A surface crowded with arginine, lysine and acidic side chains poses a double problem: a binder has to accommodate the charges while finding enough nonpolar surface to pack against. Here that surface belonged to a putative XRE-family transcriptional regulator from Desulfovibrionaceae, and the binder was a nanobody.

Target sequence: MNDLQTAFGDHLRFLRKAKNMTQEKLAEKSGLSVQYLGDVERGKANPTIAILEKIGSALEVSLVELFDIEDFQAHSDDLRQFVQEYVIRADSESIRRLYGIIRIISS

Starting nanobody: EVQLVESGGGLVQAGGSLRLSCAASGFKSSNTATYWYRQAPGKEREWVAAIFSGGLIYYADSVKGRFTISRDNSKNTVYLQMNSLKPEDTAVYYCNVEEFLGRYDDEDYWGQGTQVTVSS

The two are predicted to dock like this:
Amino acid sequence: MNDLQTAFGDHLRFLRKAKNMTQEKLAEKSGLSVQYLGDVERGKANPTIAILEKIGSALEVSLVELFDIEDFQAHSDDLRQFVQEYVIRADSESIRRLYGIIRIISS
Amino acid sequence: EVQLVESGGGLVQAGGSLRLSCAASGFKSSNTATYWYRQAPGKEREWVAAIFSGGLIYYADSVKGRFTISRDNSKNTVYLQMNSLKPEDTAVYYCNVEEFLGRYDDEDYWGQGTQVTVSS
């Protein structure tokens, strides 16, 4: 299983290619260096929320779409098991964070 | 050096099936993405499906549920299984592979294309 940075990088590369953009064009529109954008796409960088907003704006996609990775949607039973295992192992602080996130996306 | 050979195109009646192949040689990176594009007469080239070496798979809305992309690593070949074909699927289909070797505009390879014609 790919780690999150690799899966996000592949997804970002897909979104860019689907919009017929080069790395150079997306970097320019995002206010990023081509090297840094390439590192994100290769799974070598961990962008901040502020950087993700810039990338999303440049691609004209929402943050929800930016994380709508097809693999997660195609295997819902696997995702359910992953979430269940996380909840079993998580400490109280992590559960409170998760609850907050769930409230935001389910409203 | 990387070489791409598409095959499997042809003439088929609406509702029929075809399986396209994109066979690669000279290809050694473990970090790649393979795309299928198509171009109908008088139209711009459009993306159809993608498969990433990490396992992610994508489809254009127009082909979801009808087309399936897959990879056979033993033959270094990516397939596009096309079912329930429609006349609007008629196009030249191109295999495109990105090989992620460097930091700038990773290596990008195109096949010569294979014609798919769907008669009504």
């Amino acid at each position: 299983m790919n780690d999150l940075q690799t899966a996000f990088g592949d997804h970002l590369r897909f979104l860019r290619k689907a919009k017929n953009m080069t790395q150079e064009k997306l970097a320019e529109k995002s206010g990023l260096s081509v090297q840094y954008l390439g590192d994100v796409e290769r799974g070598k960088a961990n962008p901040t929320i502020a950087i993700l907003e810039k990338i999303g704006s440049a691609l004209e996609v929402s943050l929800v779409e930016l994380f709508d990775i097809e693999d997660f949607q195609a295997h819902s039973d696997d995702l359910r098991q992953f979430v269940q295992e996380y909840v079993i192992r998580a400490d109280s602080e992590s559960i409170r964070r998760l609850y907050g996130i769930i409230r935001i996306i389910s409203s | 050096e990387v070489q791409l050979v598409e095959s499997g195109g042809g003439l088929v009646q609406a509702g029929g099936s075809l399986r396209l192949s994109c066979a690669a040689s000279g290809f050694k990176s473990s970090n790649t993405a393979t795309y299928w594009y198509r171009q109908a007469p008088g139209k711009e080239r459009e993306w159809v499906a993608a498969i990433f070496s990490g396992g992610l798979i994508y489809y254009a809305d127009s082909v979801k549920g009808r087309f399936t992309i897959s990879r056979d690593n033993s033959k270094n070949t990516v397939y596009l299984q096309m079912n329930s074909l429609k006349p609007e699927d008629t196009a030249v289909y191109y295999c495109n592979v990105e090989e992620f070797l460097g930091r700038y505009d990773d290596e990008d390879y195109w096949g010569q294309g294979t014609q798919v014609t769907v008669s009504s």

All structures and effects on binding described here were predicted by a model, not measured at the bench. Each variant was built on and compared with the template, the best design so far. Numbering runs sequentially along each chain, without an antibody scheme.

## Variant 1: p.Asp105Pro

Binder Asp105, in CDR3, had no steady target contact. With proline there, predicted affinity rose, and this variant became the template. Pro105 rested against target Gln23, Glu24 and Val34, while framework Tyr37 and Arg45 reached target Lys17 and Asn20, respectively. Removing a negative charge near Glu24 may have let the loop settle.

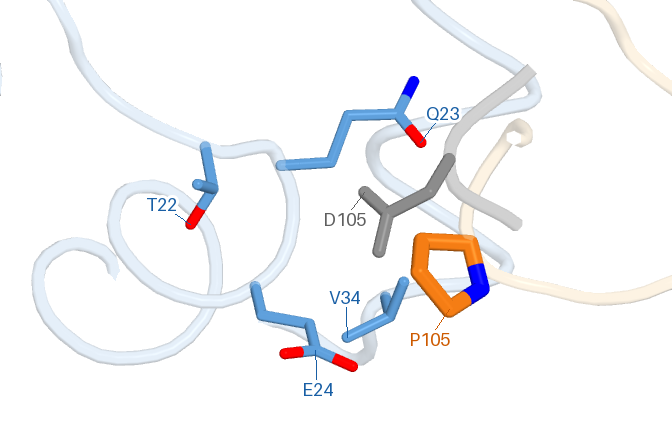
The p.Asp105Pro site, with the old side chain gray, the new one orange and target Thr22, Gln23, Glu24 and Val34 blue. These views use one predicted model apiece and draw its polar contacts as dashes; only those that persist from model to model count as bonds in the text.

## Variant 2: p.Tyr35Lys

CDR1 Tyr35 lay against target Lys17. Lysine was computed to be strongly unfavorable. No reliable binding arrangement emerged, perhaps because a positive charge had replaced a ring beside another lysine.

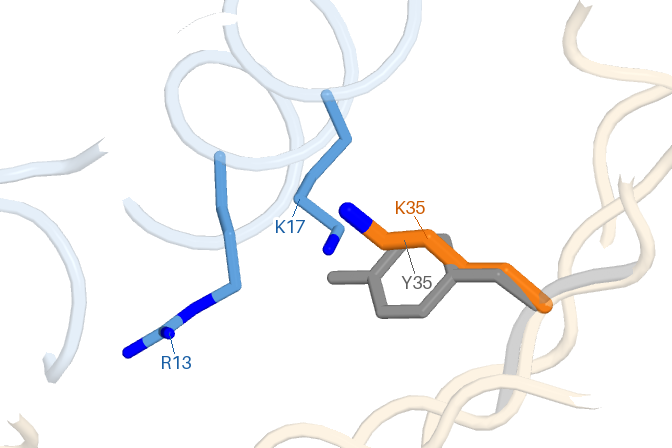
The p.Tyr35Lys variant laid onto the template's pose, with target Arg13 and Lys17.

## Variant 3: p.Leu56Val

CDR2 Leu56 touched target Ile69 and Asp71. Shortening it left predicted affinity about level. Valine kept only Asp71, suggesting that the Ile69 contact contributed little.

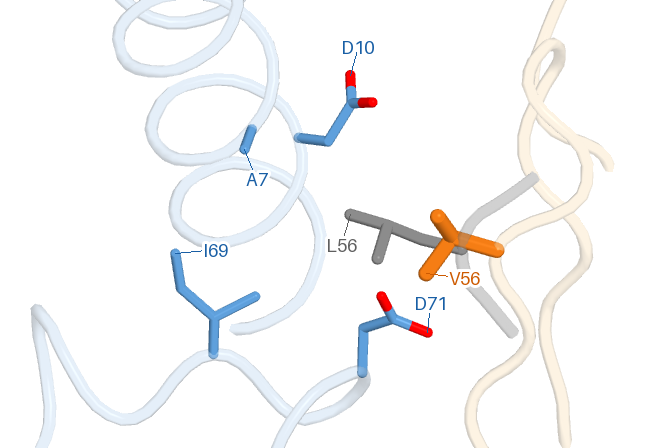
Mutation p.Leu56Val with target Ala7, Asp10, Ile69 and Asp71.

## Variant 4: p.Thr32Asp and p.Pro105Ala

CDR1 Thr32 lacked a steady partner, while Pro105 met target Gln23, Glu24 and Val34. The pair was computed to be favorable, and both mutations entered the template. Asp32 formed a salt bridge with target Arg13, and Ala105 merely grazed proline's former partners. The bridge may have helped, but neither mutation was tested alone.

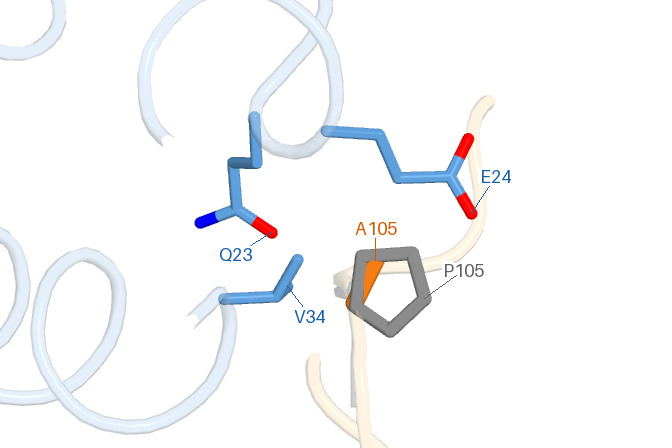
Mutation p.Pro105Ala beside target Gln23, Glu24 and Val34.

## Variant 5: p.Leu56Lys and p.Ala105Thr

Leu56 now touched only target Ile69, and Ala105 brushed target Gln23, Glu24 and Val34. Predicted affinity fell. Lys56 hydrogen-bonded to the target's Ala7 backbone and met Glu70, Thr105 contacted target Val34, and binder Asp32 lost its bridge. These contacts did not single out a cause.

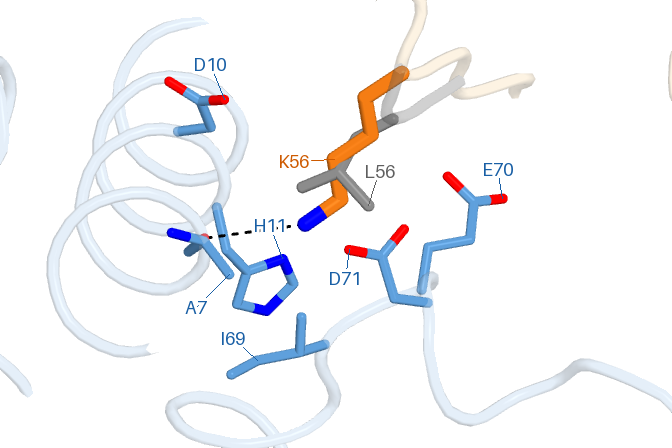
Mutation p.Leu56Lys among target residues including Ala7, Ile69 and Glu70.

## Variant 6: p.Phe100Leu

CDR3 Phe100 leaned on target Arg42. Leucine made predicted affinity fall sharply. It touched both target Arg13 and Arg42, but the nanobody shifted. A flat aromatic ring probably suited arginine's planar charged group better than a branched chain did.

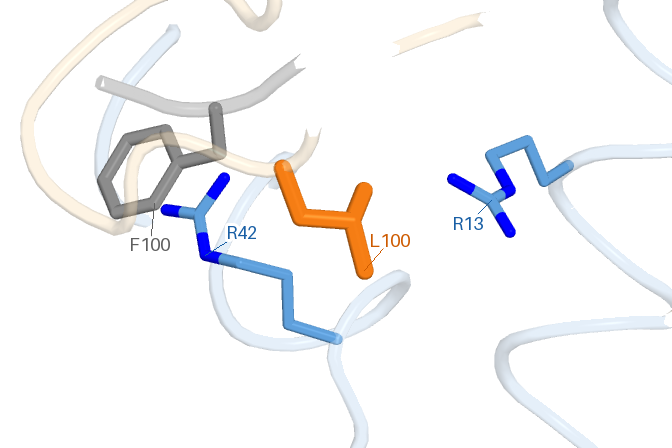
Mutation p.Phe100Leu with target Arg13 and Arg42.

## Variant 7: p.Gly54Lys

CDR2 Gly54 scarcely reached target Asp10. Lysine was computed to be roughly neutral, so the template stayed. The new side chain lay against target Thr6, apparently in a spot with room to spare but little to gain.

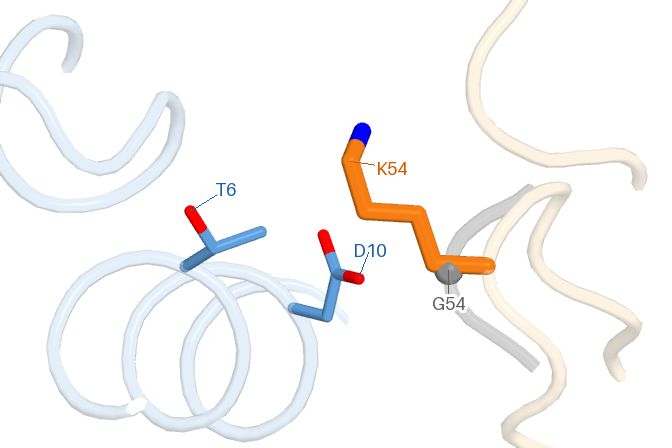
Mutation p.Gly54Lys near target Thr6 and Asp10.

## Variant 8: p.Tyr58Asn and p.Phe100Leu

CDR2 Tyr58 hydrogen-bonded to target His11 and packed against both it and Phe14; binder Phe100 met target Arg42. Together the mutations were computed to be highly unfavorable, and the nanobody could not be placed with confidence. Leu100 had already done poorly alone, leaving the share of Asn58 uncertain.

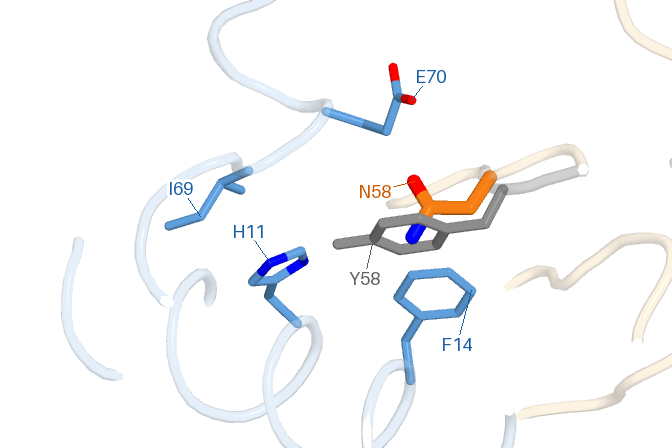
Mutation p.Tyr58Asn with target His11, Phe14, Ile69 and Glu70.

## Variant 9: p.Leu56Phe and p.Tyr104Leu

Leu56 contacted target Ile69, and CDR3 Tyr104 covered target Glu24 and Val34. A steep fall in predicted affinity followed. Phe56 met target Ala7 and Asp10, while Leu104 only skimmed target Val34 and Gln35. Lost tyrosine packing was a plausible cause, though the two mutations could not be separated.

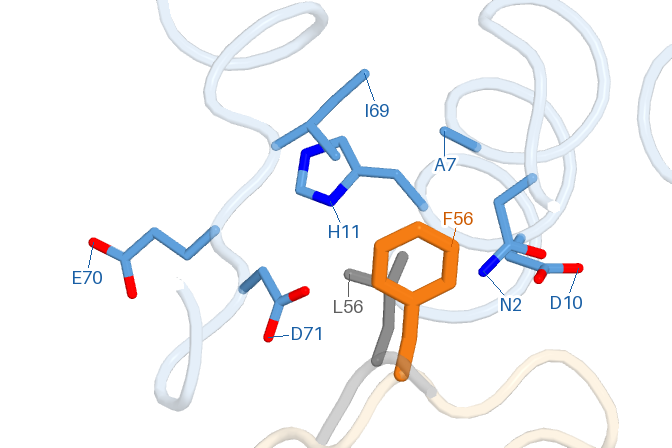
Mutation p.Leu56Phe among target residues including Ala7, Asp10 and Ile69.

## Variant 10: p.Phe100Arg

Arginine replaced the ring that rested on target Arg42. Predicted affinity fell far below the template's. Arg100 gained a salt bridge to target Asp10 and a hydrogen bond to the target's Glu41 backbone, but sat close to target Arg13. Repulsion and the missing ring likely outweighed those gains.

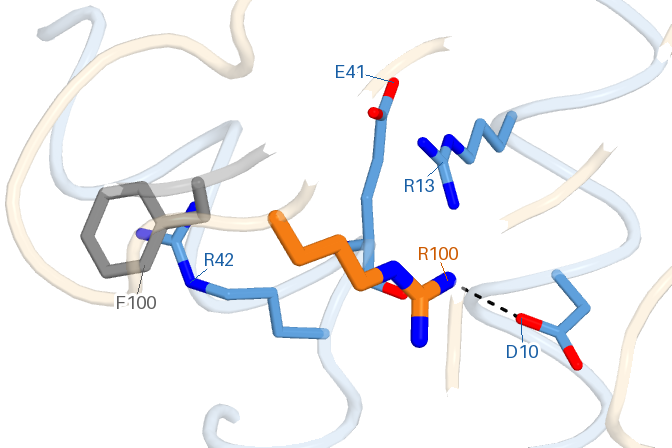
Mutation p.Phe100Arg with target Asp10, Arg13, Glu41 and Arg42.

## Variant 11: p.Tyr58Ile

Tyr58 engaged target His11 and Phe14. Isoleucine was computed to be unfavorable. In a shifted pose it touched target Phe14 and Glu70 but lost His11, suggesting that the histidine contact mattered.

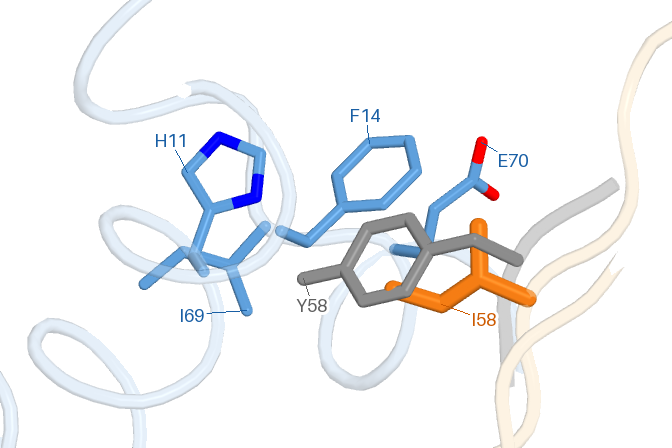
Mutation p.Tyr58Ile beside target His11, Phe14, Ile69 and Glu70.

## Variant 12: p.Ile57Pro

CDR2 Ile57 made no lasting contact with the target. Predicted affinity fell with proline. Pro57 just brushed target Glu70 and the pose moved, possibly because proline distorted the backbone next to binder Tyr58.

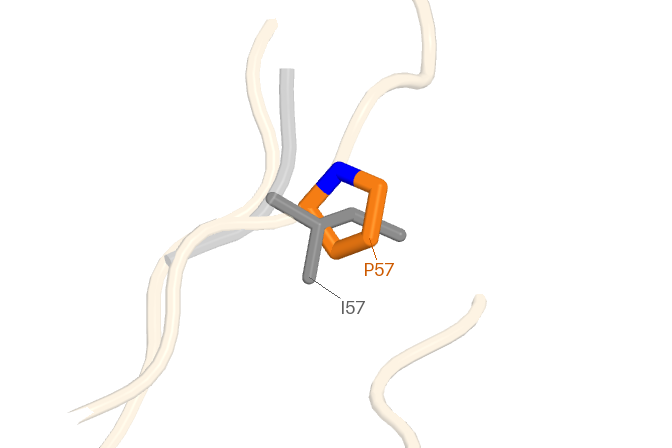
Mutation p.Ile57Pro, with no target residue near enough to draw.

## Variant 13: p.Phe100Arg and p.Ala105Asn

Phe100 lay on target Arg42, and Ala105 lightly touched target Gln23, Glu24 and Val34. This combination was computed to be very unfavorable. The nanobody moved, Arg100 sat near the like charges of target Arg13 and Arg42, and Asn105 found no steady partner. Judging from variant 10, arginine alone could have explained the loss.

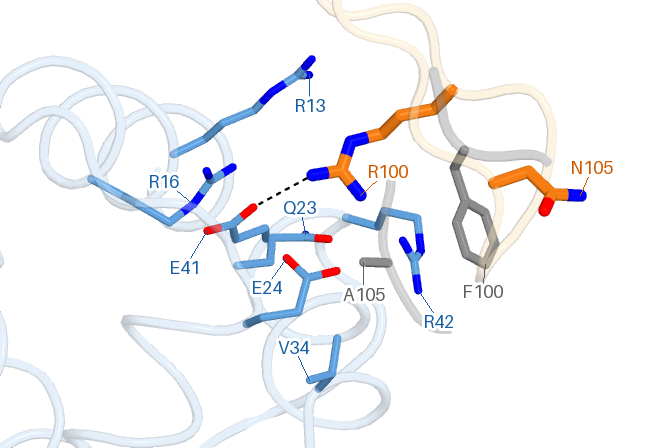
Mutations p.Phe100Arg and p.Ala105Asn with target residues including Arg13, Glu24, Val34 and Arg42.

## Variant 14: p.Asn96Asp

CDR3 Asn96 hydrogen-bonded to target Lys17. With aspartate, predicted affinity fell sharply. Asp96 formed a salt bridge to Lys17, but binder Glu98 lost its own, and binder Arg45 lost its backbone hydrogen bond to target Asn20. The two acids may have competed for one lysine.

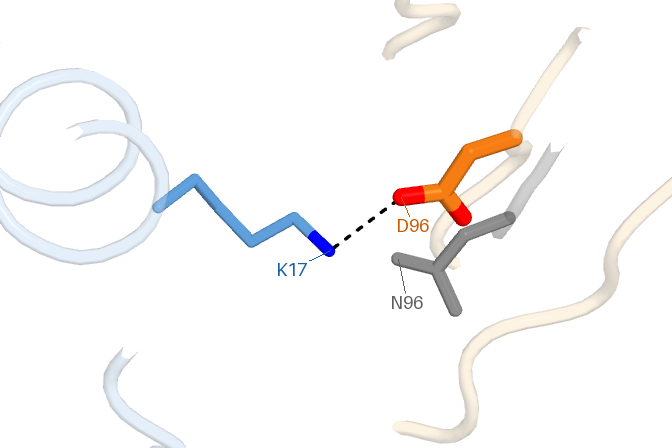
Mutation p.Asn96Asp with target Lys17.

## Variant 15: p.Tyr58Met

Methionine replaced the tyrosine that held target His11 and Phe14. The change was computed to be strongly unfavorable. Met58 kept only Phe14, again implicating His11, although the contacts did not clearly explain why it fared worse than isoleucine.

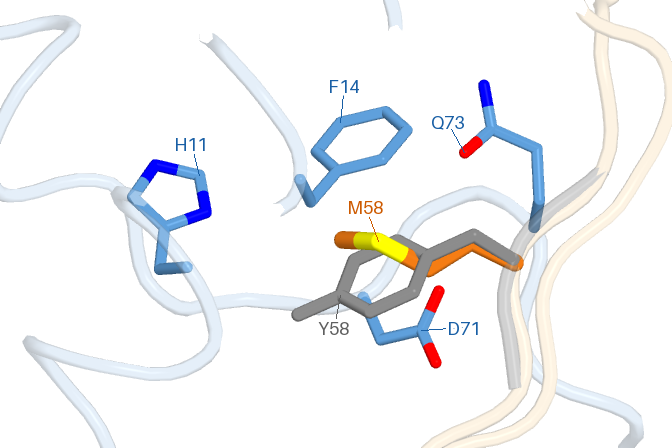
Mutation p.Tyr58Met, with the old binder laid onto the new pose, near target His11, Phe14, Asp71 and Gln73.

## Variant 16: p.Tyr104Ile

Tyr104 rested on target Glu24 and Val34. Predicted affinity fell steeply. Ile104 made only glancing contact with target Gln23 and Val34. Like leucine earlier, it probably lacked the reach and broad face of the ring.

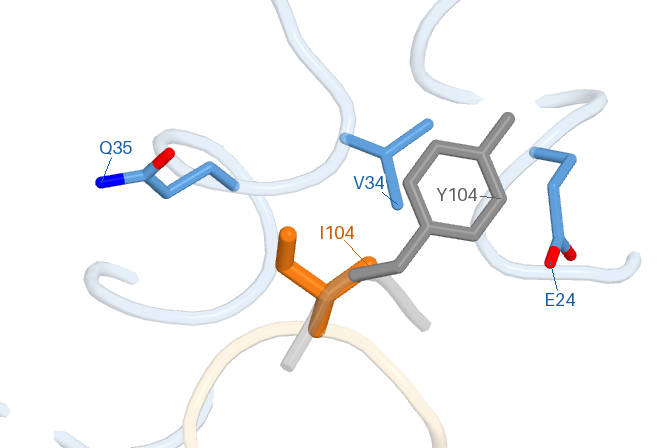
Mutation p.Tyr104Ile near target Glu24, Val34 and Gln35.

## Variant 17: p.Tyr35Phe

This mutation removed the hydroxyl from the ring lying against target Lys17. Predicted affinity rose, making this the new template. Phe35 packed against target Arg13 as well as Lys17, and binder Glu98 and Asp106 took over from Asp32 in bridging Arg13. Without its hydroxyl, the ring may have fitted better against the two long basic side chains.

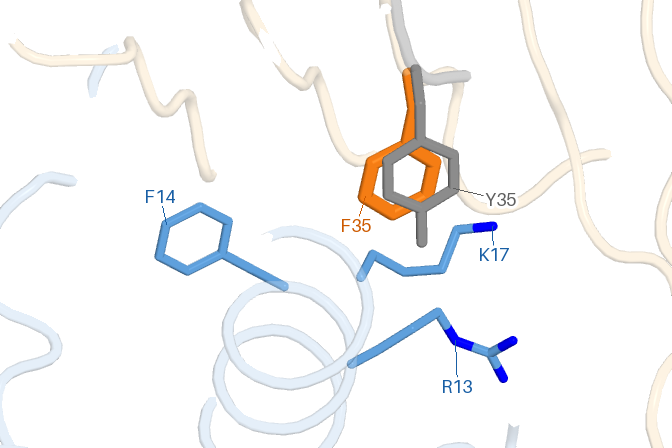
Mutation p.Tyr35Phe with target Arg13, Phe14 and Lys17.

## The resulting design

Variant 17 was the best overall, with predicted affinity far above the start and a confidently modelled interface. It carried p.Thr32Asp, p.Tyr35Phe and p.Asp105Ala.

Final nanobody: EVQLVESGGGLVQAGGSLRLSCAASGFKSSNDATFWYRQAPGKEREWVAAIFSGGLIYYADSVKGRFTISRDNSKNTVYLQMNSLKPEDTAVYYCNVEEFLGRYADEDYWGQGTQVTVSS

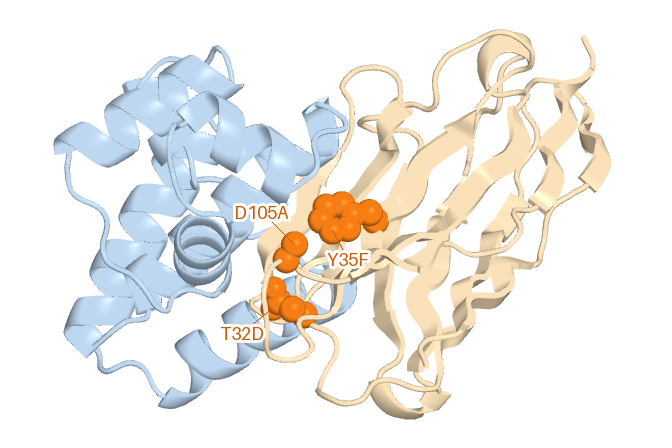
The whole final complex, with the target pale blue, the binder pale orange and side chains that differ from the start as orange spheres.

The predictions favored aromatic binder residues on this charged surface: Phe35 against target Arg13 and Lys17, Tyr58 against His11 and Phe14, Phe100 against Arg42, and Tyr104 against Glu24 and Val34. Binder Trp47 and Phe52 also covered target Phe14, but were never varied.

Among the binder's polar residues, neutral Asn96 was preferred beside target Lys17, while the untested Glu98, Asp106 and Asp108 supplied salt bridges. Both improvements involving position 105 placed a compact nonpolar residue there. The value of Asp32 stayed uncertain, since it ended near the like charge of target Asp10.

The predictions argued against positive charges at binder positions 35 and 100, an acid at 96, proline at 57, and aliphatic replacements for the rings at 58, 100 and 104.